# An antibody Fv against a CRS1 / YhbY domain

The target was a Verrucomicrobiota sequence from the CRS1 / YhbY domain superfamily.

Target sequence: MNLLSSKEKAELRGAAQRLKPAIHIGKNGLGEPVVLEIRKAFERDELIKIDFKAERPEIESMSLEIERKTQSQCVGGVGKKRSFHRKMPEPLAEG

Starting Fv, numbered sequentially along each chain: VH: QITLKESGPTLVKPTQTLTLTCTVSGFTHPSLKDHWIRQPPGKALEWLGVIWVLGTANYNAAFMSRLTITKDNSKNQVVLTMNNMDPVDTATYYCARKVSPQHDDDYWGQGTLVTVSS VL: DIQMTQSPSSLSASVGDRVTITCKASQDIGNYLAWYQQKPGKAPKLLIYDAKKRKTGVPDRFSGSGYGTDFTFTISSLQPEDIATYFCQQDFALPLTFGQGTKLEIK

The two are predicted to dock like this:
């Protein structure tokens, strides 16, 4: 997985501005059902937005855990929202 | 207020390469994802491929060997290139912006009929 | 690839009738199903997304139901302007796939 450059993260943040949160993480935090929900969202989209009911230090901690558990990269956000990017799997080559 | 419009040739000879351009207006930032979809006369829609924010594309396996989708965010354009056209490729070609699970952002161009004939 | 099988292929009904169209997916797609209306020479118009949700501005007579593999689209009271082809589309996985459509006509 190639790390996103600062320029690429800025472009993704721009695209994310109009994106509605696909996932809302409430007081129960980042449990296995939420991680599975995030993985499922990445099966259909390369960029998703997550809304957190938490304070900034906890949001940063969960964002790192999300990256590790879903093989995605946080591209930033505003307030209590963060967006995450994961490249779609490459098609299988024939031959 | 987003609008999409397909432009390019309407008549192509067999074996030639088709290039269609989708121009997006009413949007000030890079698209989240854009699709090319075609509809042969009287038949079901066929999904051709998608291009993502950073320019990665995924293609329908049936067309993969002769299909390229690219984009230029500075011009708000998405380009379809399809090599080795055949009469069976005669169809109306659409570009569409679809954002799942945010389907209220479902935008389609008017479509352009491309006829492949000698 | 996920196959979408739609029935019937054509349907004739009177104004005021209840119309029902079905769509079956070859595998479980959860609620990731949309219904489109398409009139001749026009781009498809989204009516129902996530199996059951009406897009803003779509009349209440249009509804959808189902989950998993079996889905139903209903027009509760057919109006003259509803003459069109209707088709389902799954967006659970790439490639996106579409039903063959149901051509709806007035008797």
């Amino acid at each position: 997985m190639n790390l996103l450059s600062s320029k690429e993260k800025a472009e993704l943040r721009g695209a994310a501005q109009r994106l509605k949160p696909a996932i809302h993480i409430g007081k129960n935090g980042l449990g296995e059902p939420v991680v599975l929900e995030i993985r499922k969202a990445f099966e259909r989209d390369e960029l998703i937005k997550i809304d957190f009911k938490a304070e900034r230090p906890e949001i940063e901690s969960m964002s790192l855990e999300i990256e590790r558990k879903t093989q995605s990269q946080c591209v930033g956000g505003v307030g209590k929202k963060r967006s995450f990017h994961r490249k779609m799997p490459e098609p299988l080559a024939e031959g | 207020q987003i609008t999409l419009k397909e432009s390019g040739p309407t008549l192509v000879k067999p074996t030639q390469t088709l290039t269609l351009t989708c121009t997006v207006s009413g949007f000030t930032h890079p698209s989240l994802k854009d699709h090319w979809i075609r509809q042969p006369p009287g038949k079901a829609l066929e999904w051709l491929g998608v291009i993502w924010v950073l320019g990665t594309a995924n293609y329908n396996a049936a067309f993969m060997s002769r299909l390229t989708i690219t984009k230029d965010n500075s011009k708000n354009q998405v380009v379809l290139t399809m090599n080795n056209m055949d009469p069976v490729d005669t169809a109306t070609y659409y570009c569409a912006r679809k954002v799942s699970p945010q389907h209220d952002d479902d935008y389609w161009g008017q479509g352009t009929l491309v006829t492949v004939s000698s | 690839d996920i196959q979408m099988t739609q029935s019937p292929s054509s349907l004739s009904a009177s104004v005021g009738d209840r119309v029902t169209i079905t769509c079956k997916a070859s595998q479980d797609i959860g609620n990731y199903l949309a219904w489109y209306q398409q009139k001749p020479g026009k781009a498809p118009k989204l009516l129902i997304y996530d199996a059951k949700k009406r897009k803003t501005g779509v009349p209440d007579r249009f509804s959808g139901s189902g989950y998993g593999t079996d889905f139903t689209f209903t027009i509760s009271s057919l109006q003259p302007e509803d003459i069109a082809t209707y088709f389902c589309q799954q967006d659970f996985a790439l490639p996106l796939t579409f039903g063959q459509g149901t051509k709806l006509e007035i008797k």

All structures and effects described here were computed predictions, and real binding may differ.

## CDR-H2 and the light-chain loops

We began with the variant carrying VH W52M, VH L54F and VL Y32A, and its predicted binding was weaker than that of the starting design, our baseline. Originally, VH W52 lay against target D45, E46 and M88, VH L54 against target E8, E11 and L12, and VL Y32 against target R44. The variant could not be placed reliably on the target, and no single substitution could be blamed.

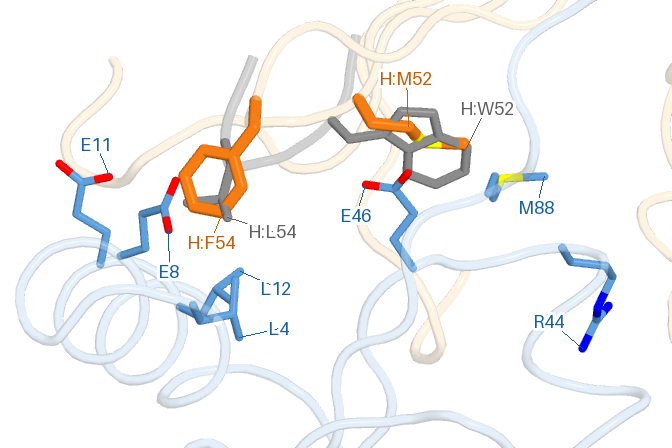
VH L54F and W52M, with old side chains in gray, new ones in orange, and target residues including E11, L12, E46 and M88 in blue. These views use one predicted model apiece and draw its polar contacts as dashes; a bond that most other predictions lack is treated as absent in the text.

Now, when it came to VH N58W, predicted binding got worse. The asparagine had hydrogen-bonded to the backbone of target P89. Tryptophan may have been too bulky there, although its position remained uncertain.

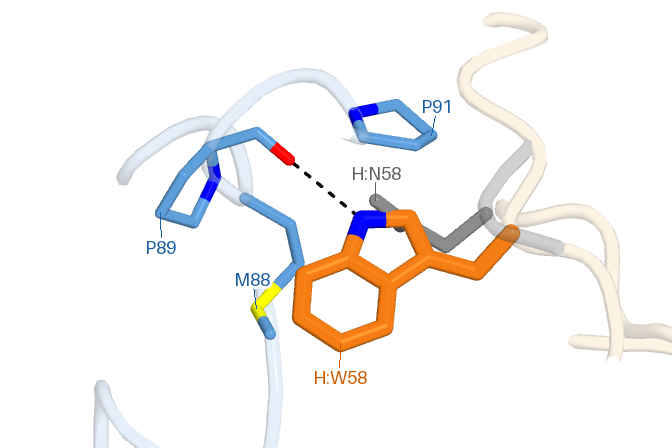
VH N58W with target M88, P89 and P91.

When VH H29T and V53Y were introduced into the baseline, modelled binding was greatly weakened. VH H29 had only grazed target G14 and Q17, whereas VH V53 sat against the helical target residues E11, L12 and A15. One might suspect that tyrosine crowded the helix, but the substitutions came together and gave no dependable structure.

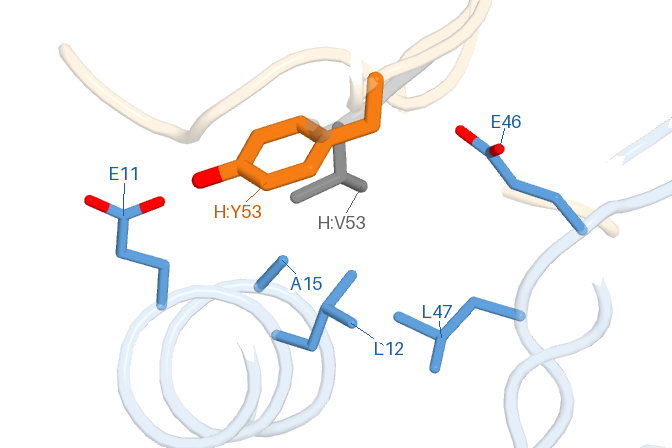
VH V53Y with target E11, L12 and A15.

Next came the VH L54R variant, and its computed binding was far weaker than the baseline's. You might have expected arginine to suit target E8 and E11. But leucine had packed against those glutamates and target L12, which suggested a patch favoring nonpolar contact. No trustworthy arrangement emerged for the arginine.

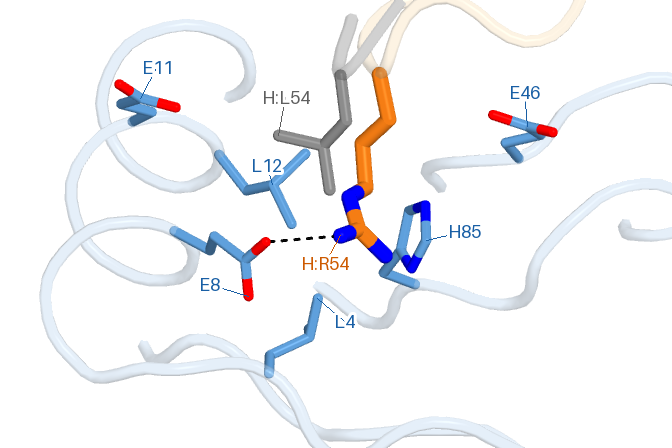
VH L54R with target E8, E11 and L12.

As for VH W52Y, predicted binding stayed about where it was, so the baseline stood. Tyrosine kept the packing on target E46 and M88 but left D45. VH K33 gained a hydrogen bond to the target R44 backbone, while VH N58 lost its bond to target P89, and VH L54 and N73 lost contact with target E11. The smaller ring apparently sufficed here.

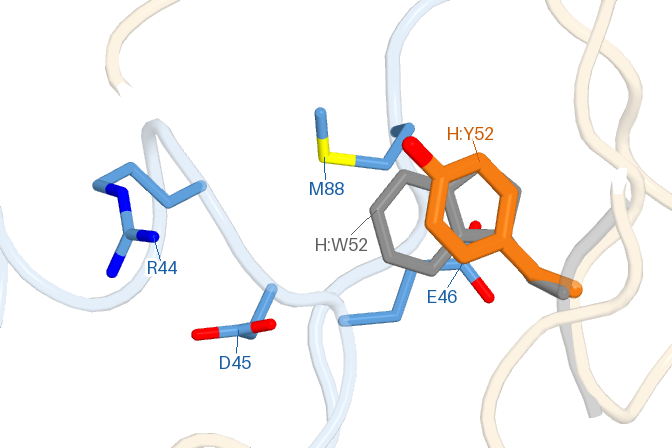
VH W52Y with target D45, E46 and M88.

When VH L54H and VL F92P went in, expected binding fell sharply. These replaced the leucine on the target helix and a phenylalanine that merely brushed target K40 and R44. The complex was too uncertain to interpret. Losing the leucine was a plausible cause, but proline could also have distorted CDR-L3.

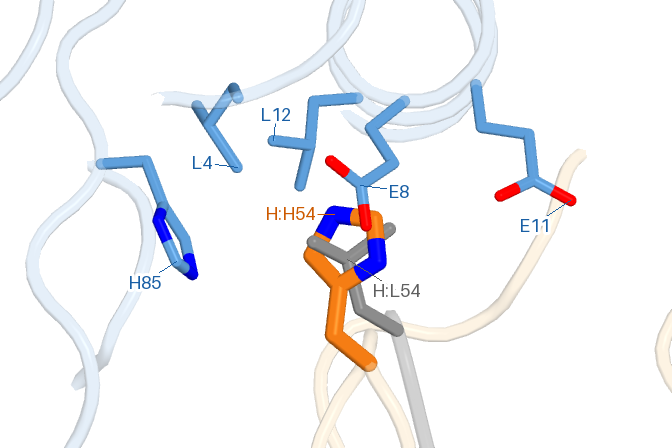
VH L54H with target E8, E11 and L12.

The next design paired VL Y32R with VL F92D, and its predicted binding was far stronger than the baseline's. The aspartate formed a salt bridge with target R44, and the arginine packed against R44 as tyrosine had, despite their like charges. Elsewhere, VH H29 gained a hydrogen bond to target R18 and VH T56 to target E46, while VH F27 left R18. Neither substitution could take sole credit, and both entered the baseline.

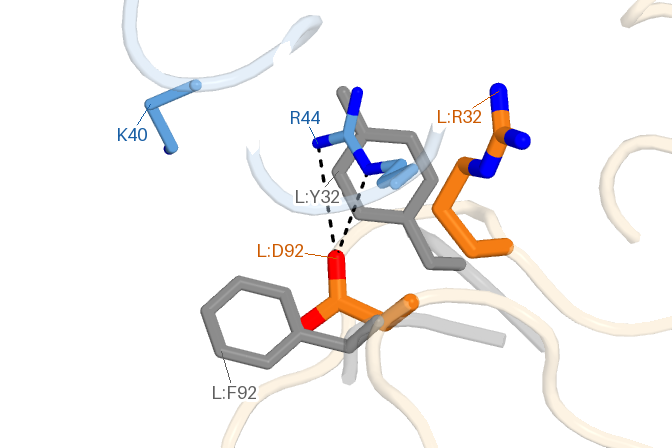
VL Y32R and F92D with target K40 and R44.

Now, when it came to VH W52Y on this new baseline, modelled binding got worse. Again the ring left target D45, and VH N58 lost its bond to target P89. This time the recently gained bond from VH T56 to target E46 also went, which may explain the difference, even though VH M64 picked up target L92.

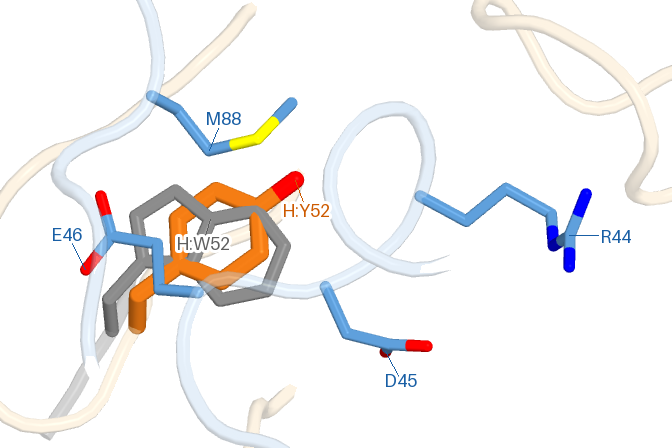
VH W52Y with target R44, D45, E46 and M88.

## The heavy-chain loops and their neighbors

When VH L32P was introduced, predicted binding improved, and the proline was carried forward. Leucine had rested on target L19 and L47; proline rested on A15 and L19. Nearby, VH F27 returned to target R18, and VH H29 traded its hydrogen bond to R18 for packing on target Q17. Proline restricts the backbone, so perhaps it settled CDR-H1 against the helix.

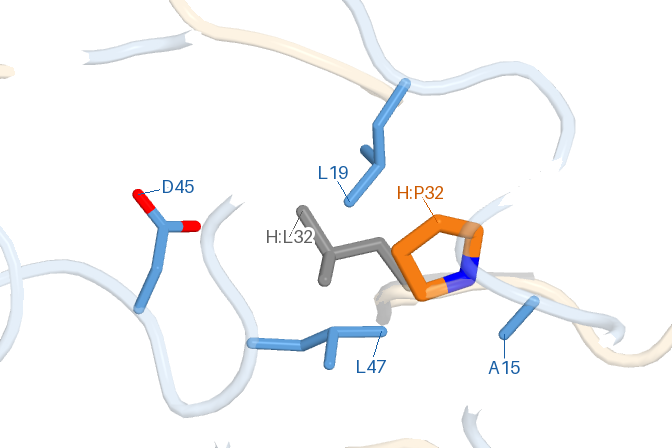
VH L32P with target A15, L19 and L47.

We turned to the variant with VH W52P and VL L94N, whose computed binding was far weaker than the baseline's. Of the tryptophan's target partners, proline kept only E46, and the asparagine lost leucine's faint touch on target M88. Hydrogen bonds to target E46 and P89 disappeared, though others formed to R44 and E90. Removing the broad ring probably mattered, but it was not tested alone.

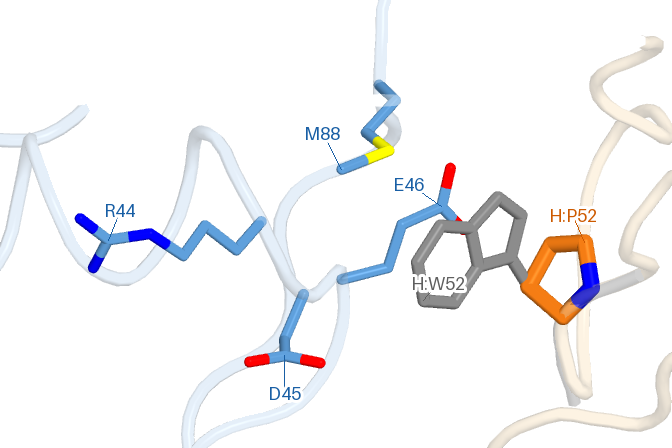
VH W52P with target D45, E46 and M88.

With VH H103V and VL R32E, predicted binding got much worse. The glutamate made the salt bridge you would expect with target R44, but VL D92 lost its own. VH position 103 merely exchanged a glancing contact with target R18 for one with L19. CDR-H3 gained contacts with target K20 and A22, while VH T56 lost its bond to target E46. The light-chain acids may simply have competed for the same arginine.

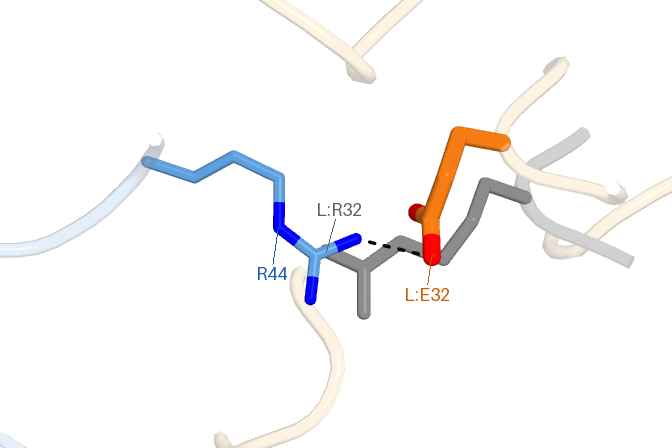
VL R32E with target R44.

When VH P101K was introduced, expected binding was essentially unchanged, and the baseline kept its proline. Neither side chain held a lasting contact with the target, so the added charge presumably had little to act on.

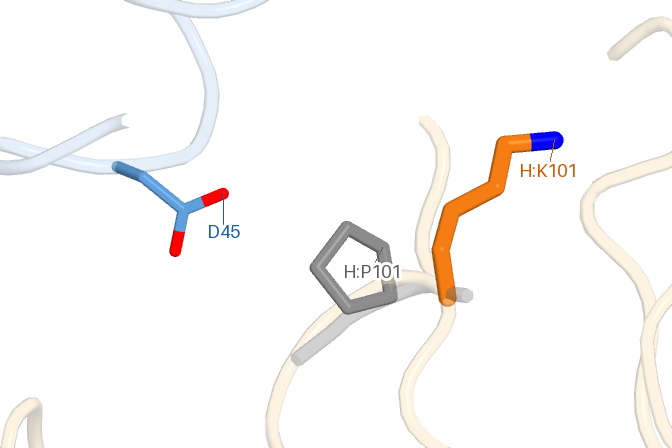
VH P101K with target D45.

Then came VH P30L, VH S31D and VL R32A together, and modelled binding was far weaker than the baseline's. Leucine reached target E11 and A15 where proline had met G14. Aspartate, like serine, hardly touched target A15, and alanine fell short of target R44. VH F27, H29 and V53 also lost their packing on target R18, Q17 and E11, respectively, so the damage could have come from either chain.

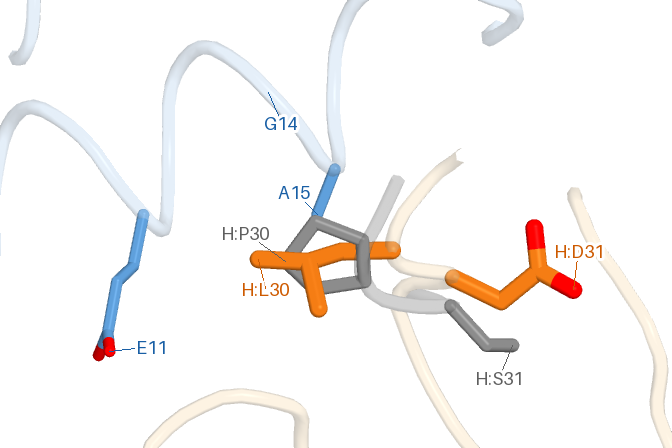
VH P30L and S31D with target E11, G14 and A15.

## Around target R44 and E46

Now, when it came to VH F27E, VH W52K and VL D92Y, predicted binding got far worse. Lysine formed a salt bridge with target E46 but gave up D45 and M88. Glutamate only skimmed target R18, where phenylalanine had packed, and tyrosine lost the aspartate's bonds to target R44. Contacts with target P89 and P91 went too. The new charge pair, and fresh contacts with R18 from VH I2 and Y107, apparently could not compensate.

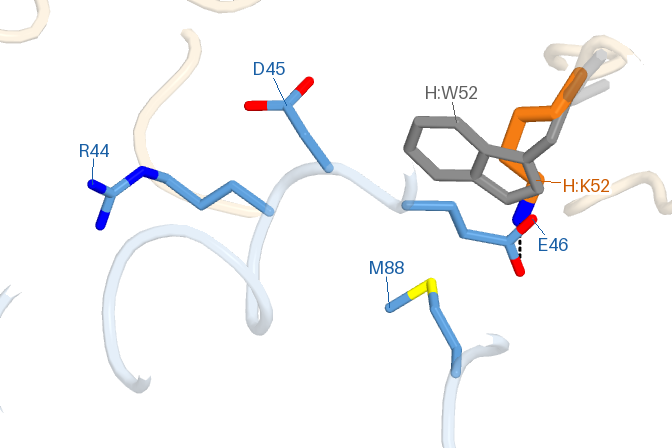
VH W52K with target D45, E46 and M88.

When VL D92Y was introduced alone, computed binding was left about the same, and the aspartate stayed in the baseline. Tyrosine gave up the salt bridge to target R44, kept the backbone hydrogen bond to it, and leaned on target K40. So that salt bridge seemed replaceable, perhaps because packing made up for it.

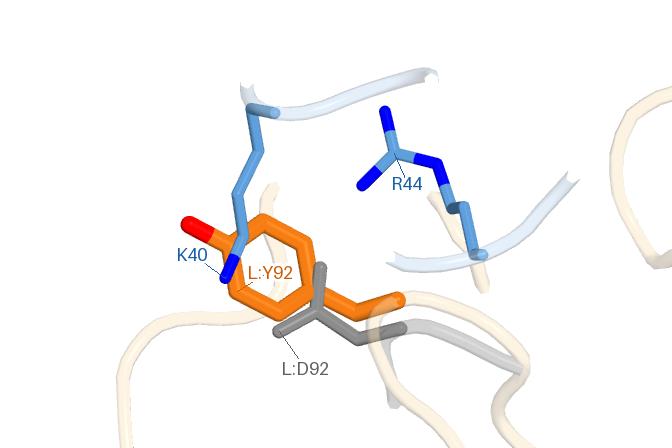
VL D92Y with target K40 and R44.

For the VL R32Q variant, predicted binding was weaker than the baseline's. Glutamine removed the like charge beside target R44 but scarcely reached that residue, while VH D104 picked up a salt bridge with target K20. The likely lesson was that arginine's packing was worth more than its repulsion cost; the flat ends of arginines can lie against each other.

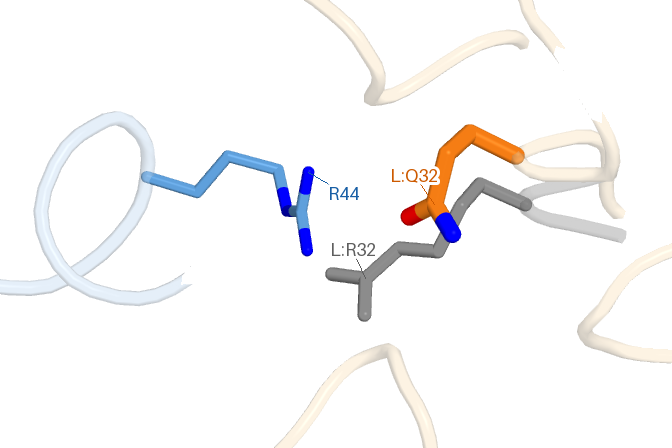
VL R32Q with target R44.

## CDR-H3 and CDR-L3

As for VH H103I, VL K55Y and VL D91Y, modelled binding got better, and all three joined the baseline. Histidine had grazed target R18, whereas isoleucine packed on target L19, a natural nonpolar partner. Next door, VH Q102 settled against target L19 and A22 and made a backbone-to-backbone hydrogen bond with K20. VL position 55 still had no stable target contact, and VL position 91 still only brushed target R44. The contacts pointed to CDR-H3, though the tyrosines may have helped indirectly.

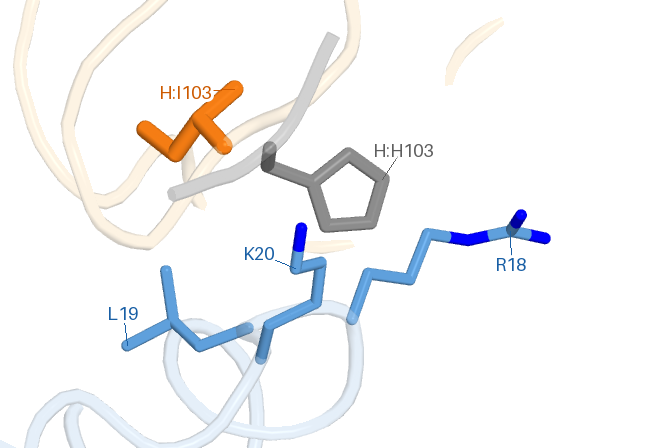
VH H103I with target R18, L19 and K20.

When VH P32F, VH Q102I and VL L94Y were introduced, predicted binding was weakened. Phenylalanine stayed on target L19, and tyrosine packed on target R44, M88 and L92 and bonded to the R44 backbone. But the glutamine had packed on target L19, A22 and I48 and hydrogen-bonded to the backbone at K20, L47 and K49. Isoleucine, which lacks a side-chain amide, only skimmed target K20, P21 and A22. VH I103 also left target L19, and VL D92 lost its backbone bond to target R44. These losses plausibly outweighed the gains.

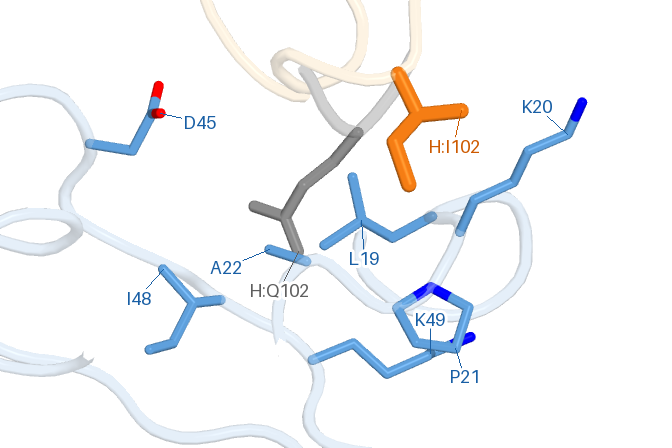
VH Q102I with target L19, K20, A22, I48 and K49.

## The whole interface

The best design overall carried VH L32P and H103I with VL Y32R, K55Y, D91Y and F92D. Its interface was modelled with confidence, and its predicted binding was far stronger than that of the start.

Final sequence: VH: QITLKESGPTLVKPTQTLTLTCTVSGFTHPSPKDHWIRQPPGKALEWLGVIWVLGTANYNAAFMSRLTITKDNSKNQVVLTMNNMDPVDTATYYCARKVSPQIDDDYWGQGTLVTVSS VL: DIQMTQSPSSLSASVGDRVTITCKASQDIGNRLAWYQQKPGKAPKLLIYDAKKRYTGVPDRFSGSGYGTDFTFTISSLQPEDIATYFCQQYDALPLTFGQGTKLEIK

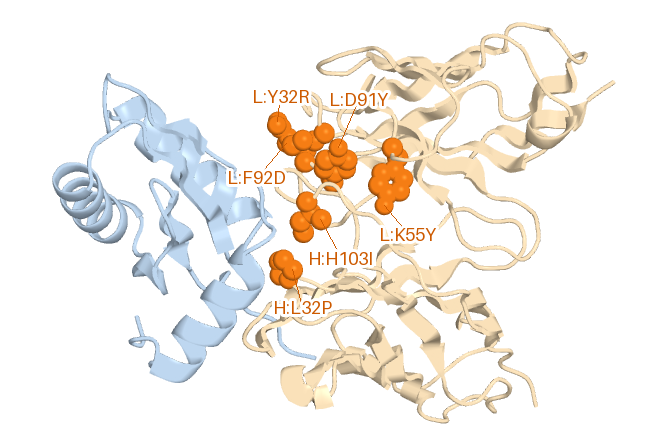
The final complex, with the target in pale blue, the binder in pale orange, and side chains that differ from the start as orange spheres.

So what did this target want? Along its helix from E8 to A15, the predictions favored the aliphatic VH V53 and L54, and against its L19, VH P32 and I103. They favored a broad aromatic ring at VH 52 over target D45, E46 and M88, and a glutamine at VH 102 that could bond to the target backbone. Salt bridges joined VH K33 to target D45 and VH D104 to target K20. At target R44, they favored a long arginine at VL 32, with either aspartate or tyrosine at VL 92.

The predictions argued against arginine at VH 54, tryptophan at VH 58, and shrinking VH W52 or VL R32. More generally, they disfavored designs that gave up existing packing for an apparently better match of charges.